Student: The target is the ribonuclease VapC from Methylobacterium.

Its sequence is: MFVDTSALVAILTAGAERPTLLSRLDGAVDPLTSGLAVFETAVAVARKTAMSVADAEAQVAEFIRVVGLRIVPVAEAETALALAAHARYGKGRHPARLNLGDCFAYACARMHGVPLLYVGDDFSQTDIRSALG

The starting minibinder is: MNEQLENLLEMIEINAKEIKEYNKEIKKSGDKELKKEGKEFFEEAEEFIKEVKKIMKNGDNMTDDDIEKVQKLWSEFLRIYLSMYKLVKEIRRK

Here is the predicted structure of the unmutated complex.
Amino acid sequence: MFVDTSALVAILTAGAERPTLLSRLDGAVDPLTSGLAVFETAVAVARKTAMSVADAEAQVAEFIRVVGLRIVPVAEAETALALAAHARYGKGRHPARLNLGDCFAYACARMHGVPLLYVGDDFSQTDIRSALG
Amino acid sequence: MNEQLENLLEMIEINAKEIKEYNKEIKKSGDKELKKEGKEFFEEAEEFIKEVKKIMKNGDNMTDDDIEKVQKLWSEFLRIYLSMYKLVKEIRRK
């Protein structure tokens, strides 16, 4: 599976869906994420807690080590898929209203042929498969 | 009290509840080394909870120093949470 920023934030900030997300991650073989998702997660955690970005980054890094998330590259192929996702599902183009981070999470999940682990409604109106079922 | 501080205190409380559940699961495992590690983490968590409770007694009179203490305690508490989660994950794999 590819782990979206929304799932990482819910886990690290004790969101209501954390127990479900962690249970699903326990069964995962080779769970993935990206540097963009890490960046977005650290910024969101820092904002929610008023802690420094450096401290939030350390918390994200620790979680990555504990779960064994593999950070996959975001390069030209992922960018092409993210642009296609934006054209189809993007903010201002579709009710899904995928933003920049969403489009790249979508692209990475499609590139690796894996479901996406996420919370909220953004991806539910797309054709991406949810890791929660 | 500001929204960010309220968020931190709620997150600490939720983590404290889950750490108690993790401690119960670790103690039931029968794995002597995991139980020793879990006990050490749990005792560290209990000390942090005591410190949070002291700060919370100030209520609306909390200072900027108190807020910084809560932020630091949250960082340490999350580290302990993830360490105990790792032990529970190891137990569940057996």

Tutor: All the structures and binding outcomes here come from computation, and none has been measured.

Student: What happens in the first trial, Q71Y+Y85V?

Tutor: The pair is predicted to weaken binding. The binder's Tyr85 lies against target Leu22 and Val66 and hydrogen-bonds to Asp26, whereas valine only grazes Val66. Binder Tyr71 rests on target Ala50 but lacks glutamine's hydrogen bond to that backbone. Valine may be too short for its site, though either substitution could be responsible.

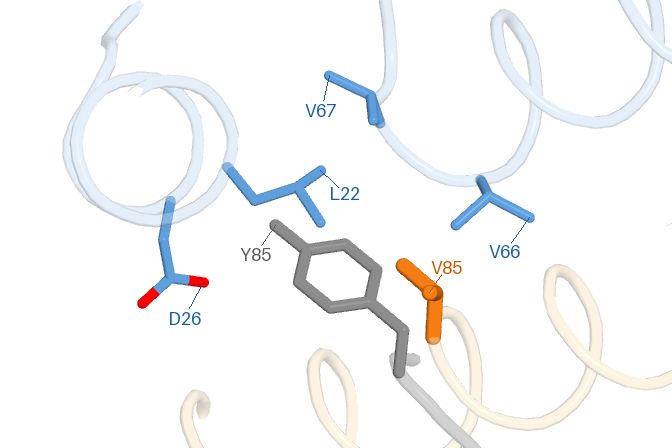
Y85V is shown near target Leu22, Asp26, Val66 and Val67, with the old side chain gray, the new one orange and target residues blue. The close-ups each come from a single predicted structure, whose polar contacts are dashed; a bond that most other predictions lack is treated as absent in the text.

Student: What about S75N+Y81W, again on the starting design?

Tutor: Predicted affinity is much higher, and this becomes the running best. Binder Tyr81 touches and hydrogen-bonds to target Arg18. Tryptophan gives up that bond but spreads across Ile11, Arg18 and Leu22, plausibly burying more nonpolar surface. Binder Asn75 meets target Met51 and Asp55 and hydrogen-bonds to Gln59, where serine made little contact. This trial alone cannot divide the credit.

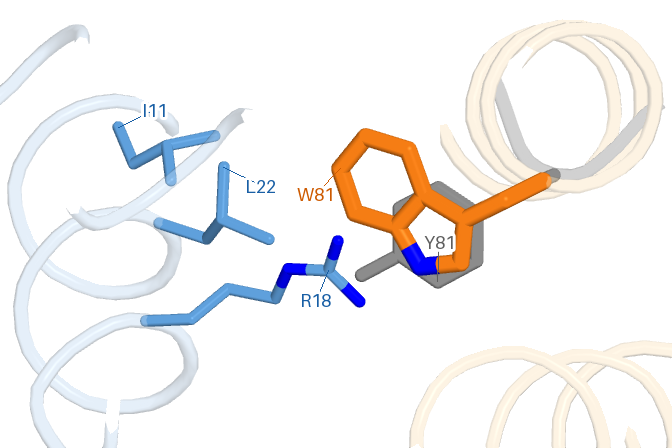
Y81W is shown with target Ile11, Arg18 and Leu22.

Student: With those carried forward, what does W74H do?

Tutor: It is predicted to strengthen binding, so His74 joins the running best. The binder's Trp74 touches target Thr13, Thr49 and Met51 and hydrogen-bonds to Thr49, while histidine keeps only a contact with Thr49. Binder Asn75 and Leu78 lose interactions too, so the contacts do not explain the gain.

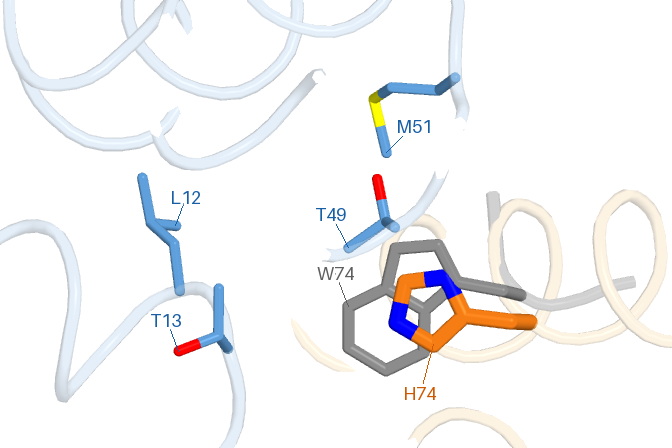
W74H is shown with target Leu12, Thr13, Thr49 and Met51.

Student: And L8I+F77I+K89R on top of that?

Tutor: Predicted affinity rises, and all three enter the running best. Binder Arg89 keeps lysine's salt bridge to target Asp26 and trades a nonpolar contact with Val66 for hydrogen bonds to the backbone of Val66 and Val67. Its branched, charged tip suits such a cluster of oxygens. Binder Ile8 sits against target Thr49 as leucine did, and neither residue at binder position 77 holds a lasting contact. Arginine is the likeliest contributor, but it is not isolated here.

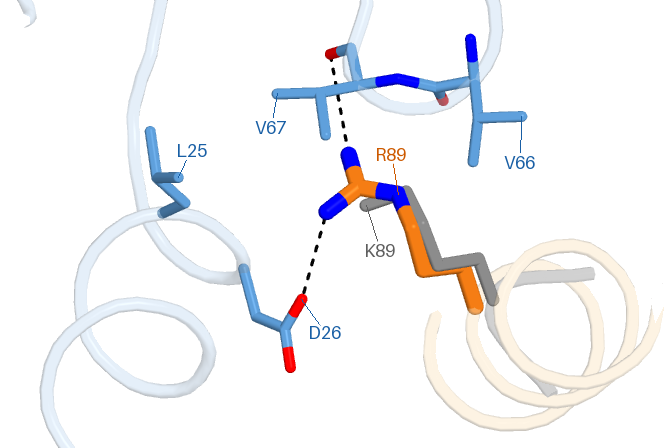
K89R is shown with target Leu25, Asp26, Val66 and Val67.

Student: How does E18D+M84V compare with the running best?

Tutor: Predicted affinity is about the same, so neither is kept. Binder Asp18 preserves the salt bridge to target Arg18, though it no longer lies along that side chain as glutamate does. Binder position 84 stays clear of the target with either residue. The shorter acid seems sufficient.

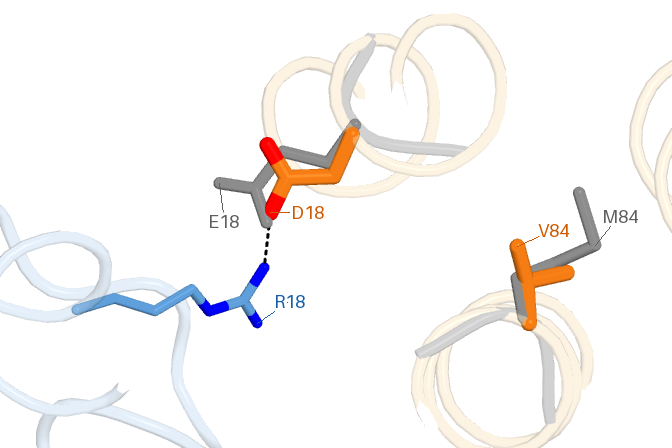
E18D and M84V are shown with target Arg18.

Student: What comes of W81Q?

Tutor: It is predicted to weaken binding greatly. Glutamine hydrogen-bonds to target Arg18 but abandons the ring's contacts with Ile11, Arg18 and Leu22, and binder Asn15 loses its own bond to Arg18. As a lone substitution, this shows that Trp81 matters in the model, probably because a polar bond cannot replace broad nonpolar coverage.

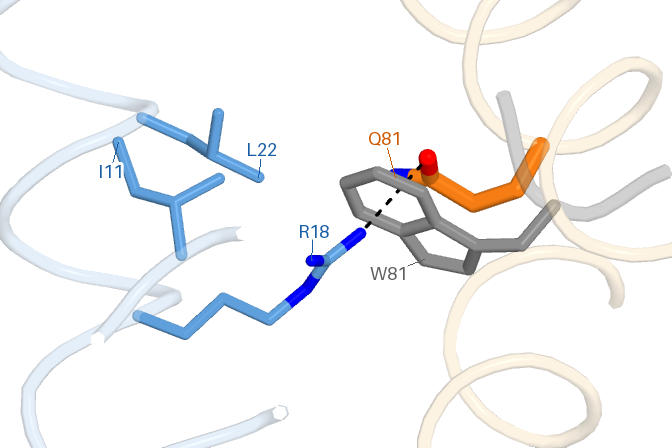
W81Q is shown with target Ile11, Arg18 and Leu22.

Student: And N75T?

Tutor: Predicted binding is essentially unchanged, and Asn75 stays. In the running best, this binder residue touches target Met51 and hydrogen-bonds to Asp55 and Gln59. Threonine rests against Met51 and Asp55 without those bonds, which suggests they add little, perhaps because water serves those polar groups equally well.

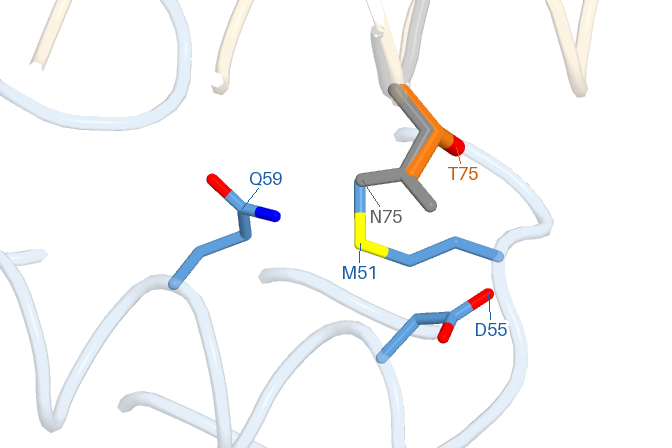
N75T is shown with target Met51, Asp55 and Gln59.

Student: What is the result of E18Q+Y85R?

Tutor: Predicted affinity is much lower. Binder Gln18 reduces the salt bridge with target Arg18 to a hydrogen bond. Binder Arg85 forms a salt bridge with target Asp26, touches Leu22 and bonds to its backbone, but leaves Val66. Binder Arg89 and Arg92 already pair with Asp26, so further positive charge may be a poor exchange for tyrosine's ring. The lost acid could matter as well.

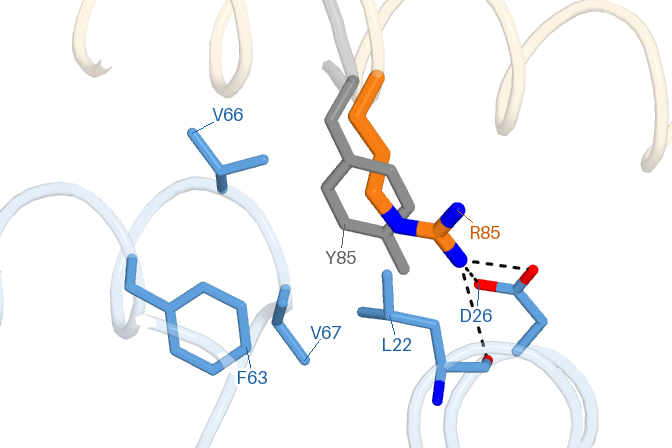
Y85R is shown with target Leu22, Asp26, Phe63, Val66 and Val67.

Student: What does N75S do?

Tutor: It leaves predicted affinity about level and is not adopted. Serine hydrogen-bonds to target Gln59 but lacks asparagine's contacts with Met51 and Asp55. Since this restores the binder's starting residue at no clear cost, the large gain from S75N+Y81W probably came mostly from tryptophan.

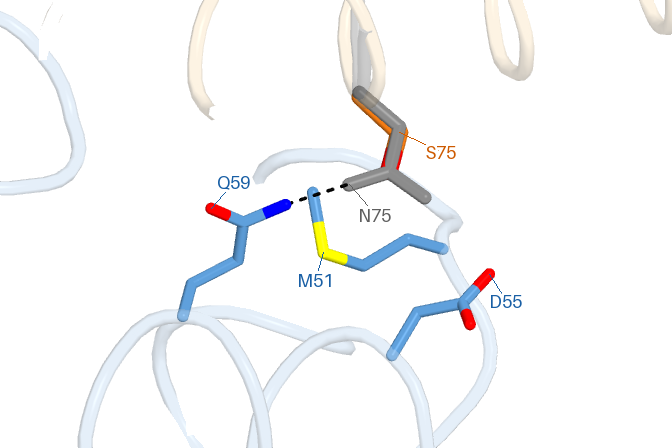
N75S is shown with target Met51, Asp55 and Gln59.

Student: How about N75A+R79S+L82I?

Tutor: There is no clear change in predicted binding, so the running best stands. Binder Ala75 keeps the contact with target Met51 and a backbone hydrogen bond to Gln59. Binder Ser79 also bonds to Gln59 through its backbone, where arginine only brushed it. Binder Ile82 retains leucine's contacts with target Gln59, Glu62 and Phe63 and adds Val66, so either aliphatic shape appears to fit.

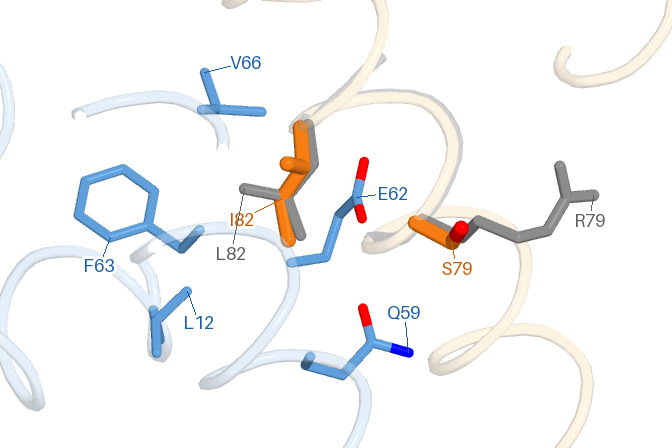
L82I and R79S are shown with target Leu12, Gln59, Glu62, Phe63 and Val66.

Student: And I14V?

Tutor: Predicted affinity holds roughly steady, and Ile14 remains. Both binder side chains lean on target Ala14, so isoleucine's extra carbon seems unnecessary for reaching this small loop residue.

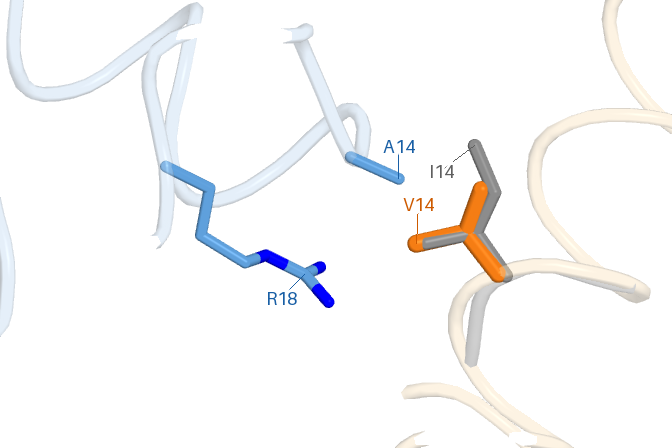
I14V is shown with target Ala14 and Arg18.

Student: What does R79Q change?

Tutor: Very little in predicted affinity, and it is not carried forward. Arginine and glutamine both merely skim target Gln59, so the charge at this binder position appears unimportant. Binder Asn75 loses its hydrogen bond to target Asp55, again without evident cost.

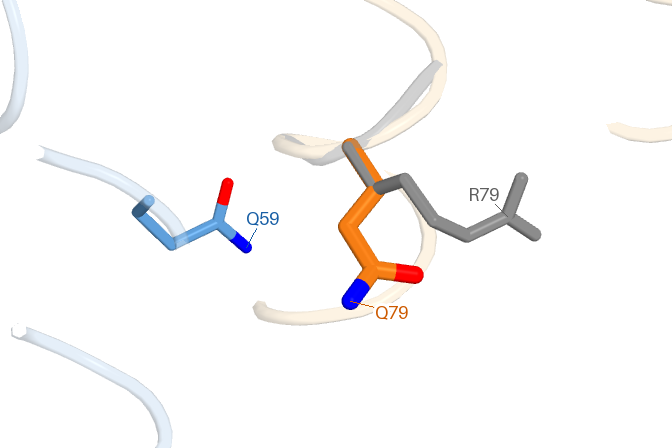
R79Q is shown with target Gln59.

Student: What happens with I8T+Y85L?

Tutor: Predicted binding is comparable to the running best, which stays. Binder Thr8 swaps a nonpolar contact with target Thr49 for a hydrogen bond to its backbone. Binder Leu85 loses tyrosine's bond to target Asp26 but still covers Leu22 and Val66 and reaches Phe63. Taken with valine and arginine, this suggests that nonpolar reach counts for more here than bonding to Asp26, although each variant came with another substitution.

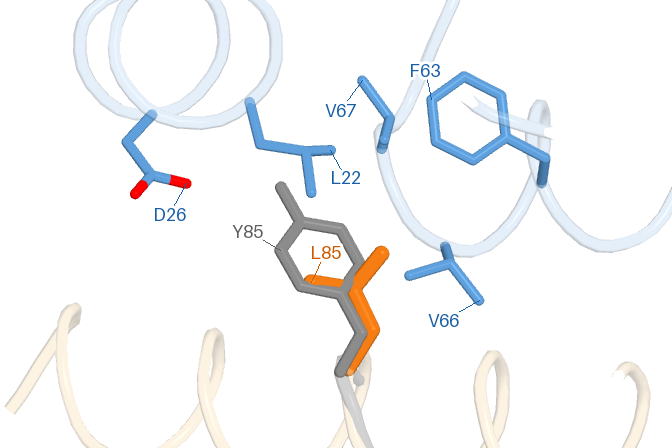
Y85L is shown with target Leu22, Asp26, Phe63, Val66 and Val67.

Student: And N15L+Q71G+L82Y?

Tutor: Together they are predicted to weaken binding sharply. Binder Leu15 cannot make asparagine's hydrogen bond to target Arg18. Binder Gly71 loses contact with target Ala50, and glycine tends to destabilize helices. Binder Tyr82 leaves target Gln59 and meets Glu62, Phe63 and Val66, perhaps fitting less well than leucine or isoleucine. Binder Met11 also pulls away from target Thr13, Lys48 and Thr49. No single substitution can be blamed.

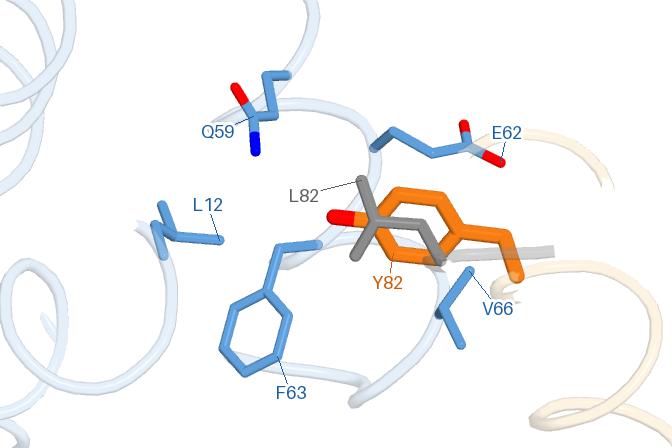
L82Y is shown with target Leu12, Gln59, Glu62, Phe63 and Val66.

Student: What does R89A do?

Tutor: Predicted affinity is lower. Alanine makes no lasting contact, so the salt bridge to target Asp26 and the hydrogen bonds to the Val66 and Val67 backbone disappear. This supports a real role for binder Arg89 in the model, though it does not separate the value of the charge from that of the bonds.

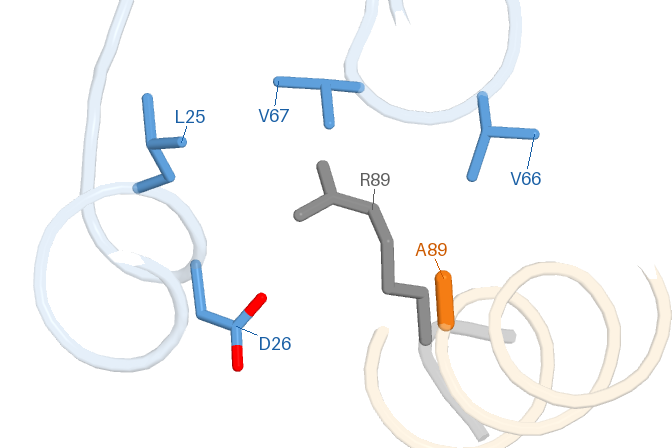
R89A is shown with target Leu25, Asp26, Val66 and Val67.

Student: How does K86H fare?

Tutor: It makes no appreciable difference to predicted binding, and Lys86 stays. Histidine keeps the contact with target Val66 and removes a positive charge from beside target Arg65. Any repulsion there is apparently mild, perhaps because long, flexible side chains can move apart.

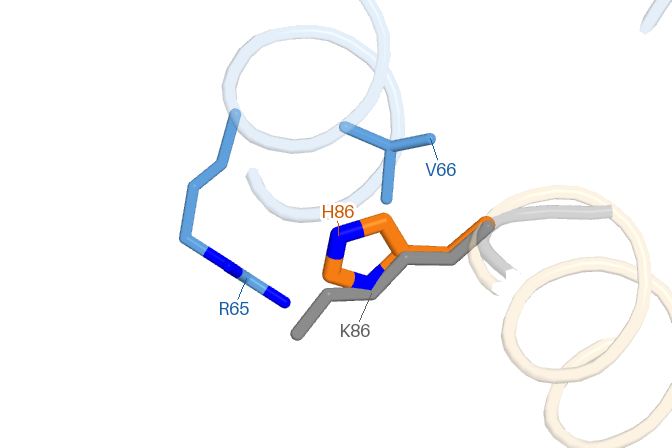
K86H is shown with target Arg65 and Val66.

Student: And I14T+N75A+L82I?

Tutor: Predicted affinity is much the same, so these are not kept. Binder Thr14 still touches target Ala14. Binder Ala75 sits against target Met51 and Asp55, keeping its backbone bond to Gln59, and binder Ile82 again adds Val66 to leucine's contacts. All three positions seem to accept modest changes.

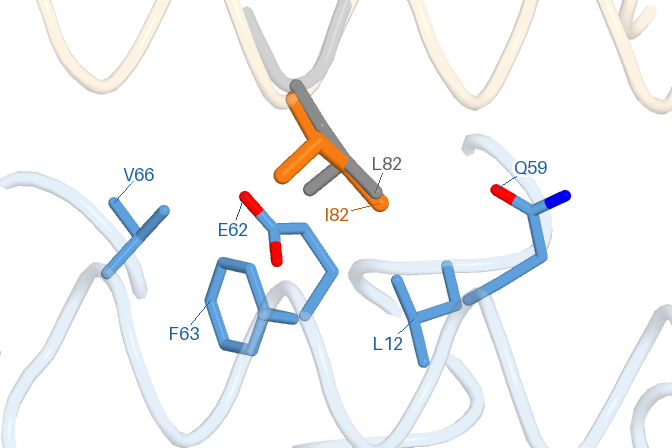
L82I is shown with target Leu12, Gln59, Glu62, Phe63 and Val66.

Student: Which design is best overall?

Tutor: The one from the fourth trial, carrying L8I+W74H+S75N+F77I+Y81W+K89R. Its predicted affinity is far higher than the starting design's, and its interface is modelled with confidence.

Its sequence is: MNEQLENILEMIEINAKEIKEYNKEIKKSGDKELKKEGKEFFEEAEEFIKEVKKIMKNGDNMTDDDIEKVQKLHNEILRIWLSMYKLVREIRRK

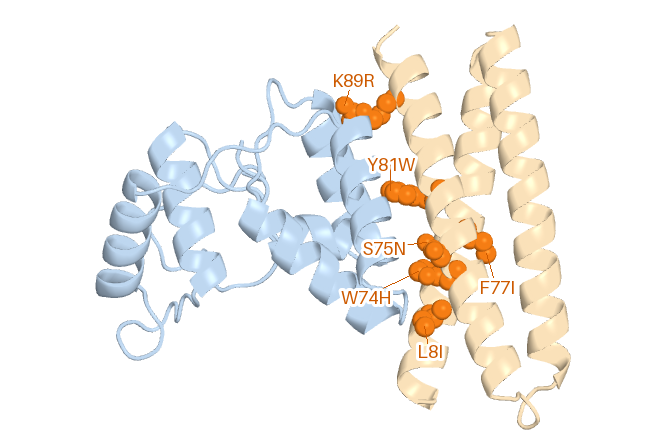
The final complex is shown with the target pale blue, the binder pale orange and the side chains that differ from the start as orange spheres.

Student: So what does this target want from a binder?

Tutor: The predictions favor nonpolar coverage by the binder's third helix, flanked by well-placed charges. The clearest preference is for tryptophan at binder position 81, across target Ile11, Arg18 and Leu22. Position 85 appears to need enough nonpolar bulk to span target Leu22 and Val66, as tyrosine and leucine do, and position 82 accepts leucine or isoleucine against target Phe63. Arginine at 89 engages target Asp26 and the Val66 and Val67 backbone, while histidine is favored over tryptophan at 74.

On the binder's first helix, Met11 lies across target Thr13, Ala14, Lys48 and Thr49, though it was never varied. Asn15 and an acid at 18 meet target Arg18 and seem worth keeping. Binder positions 8, 14, 75, 79, 84 and 86 tolerate the substitutions tried.

The predictions argue most directly against glutamine at binder position 81 and alanine at 89. With less certainty, because they came in combinations, they also disfavor valine or arginine at 85, tyrosine at 82, glycine or tyrosine at 71, and removing the binder's hydrogen bond or salt bridge to target Arg18 at positions 15 and 18.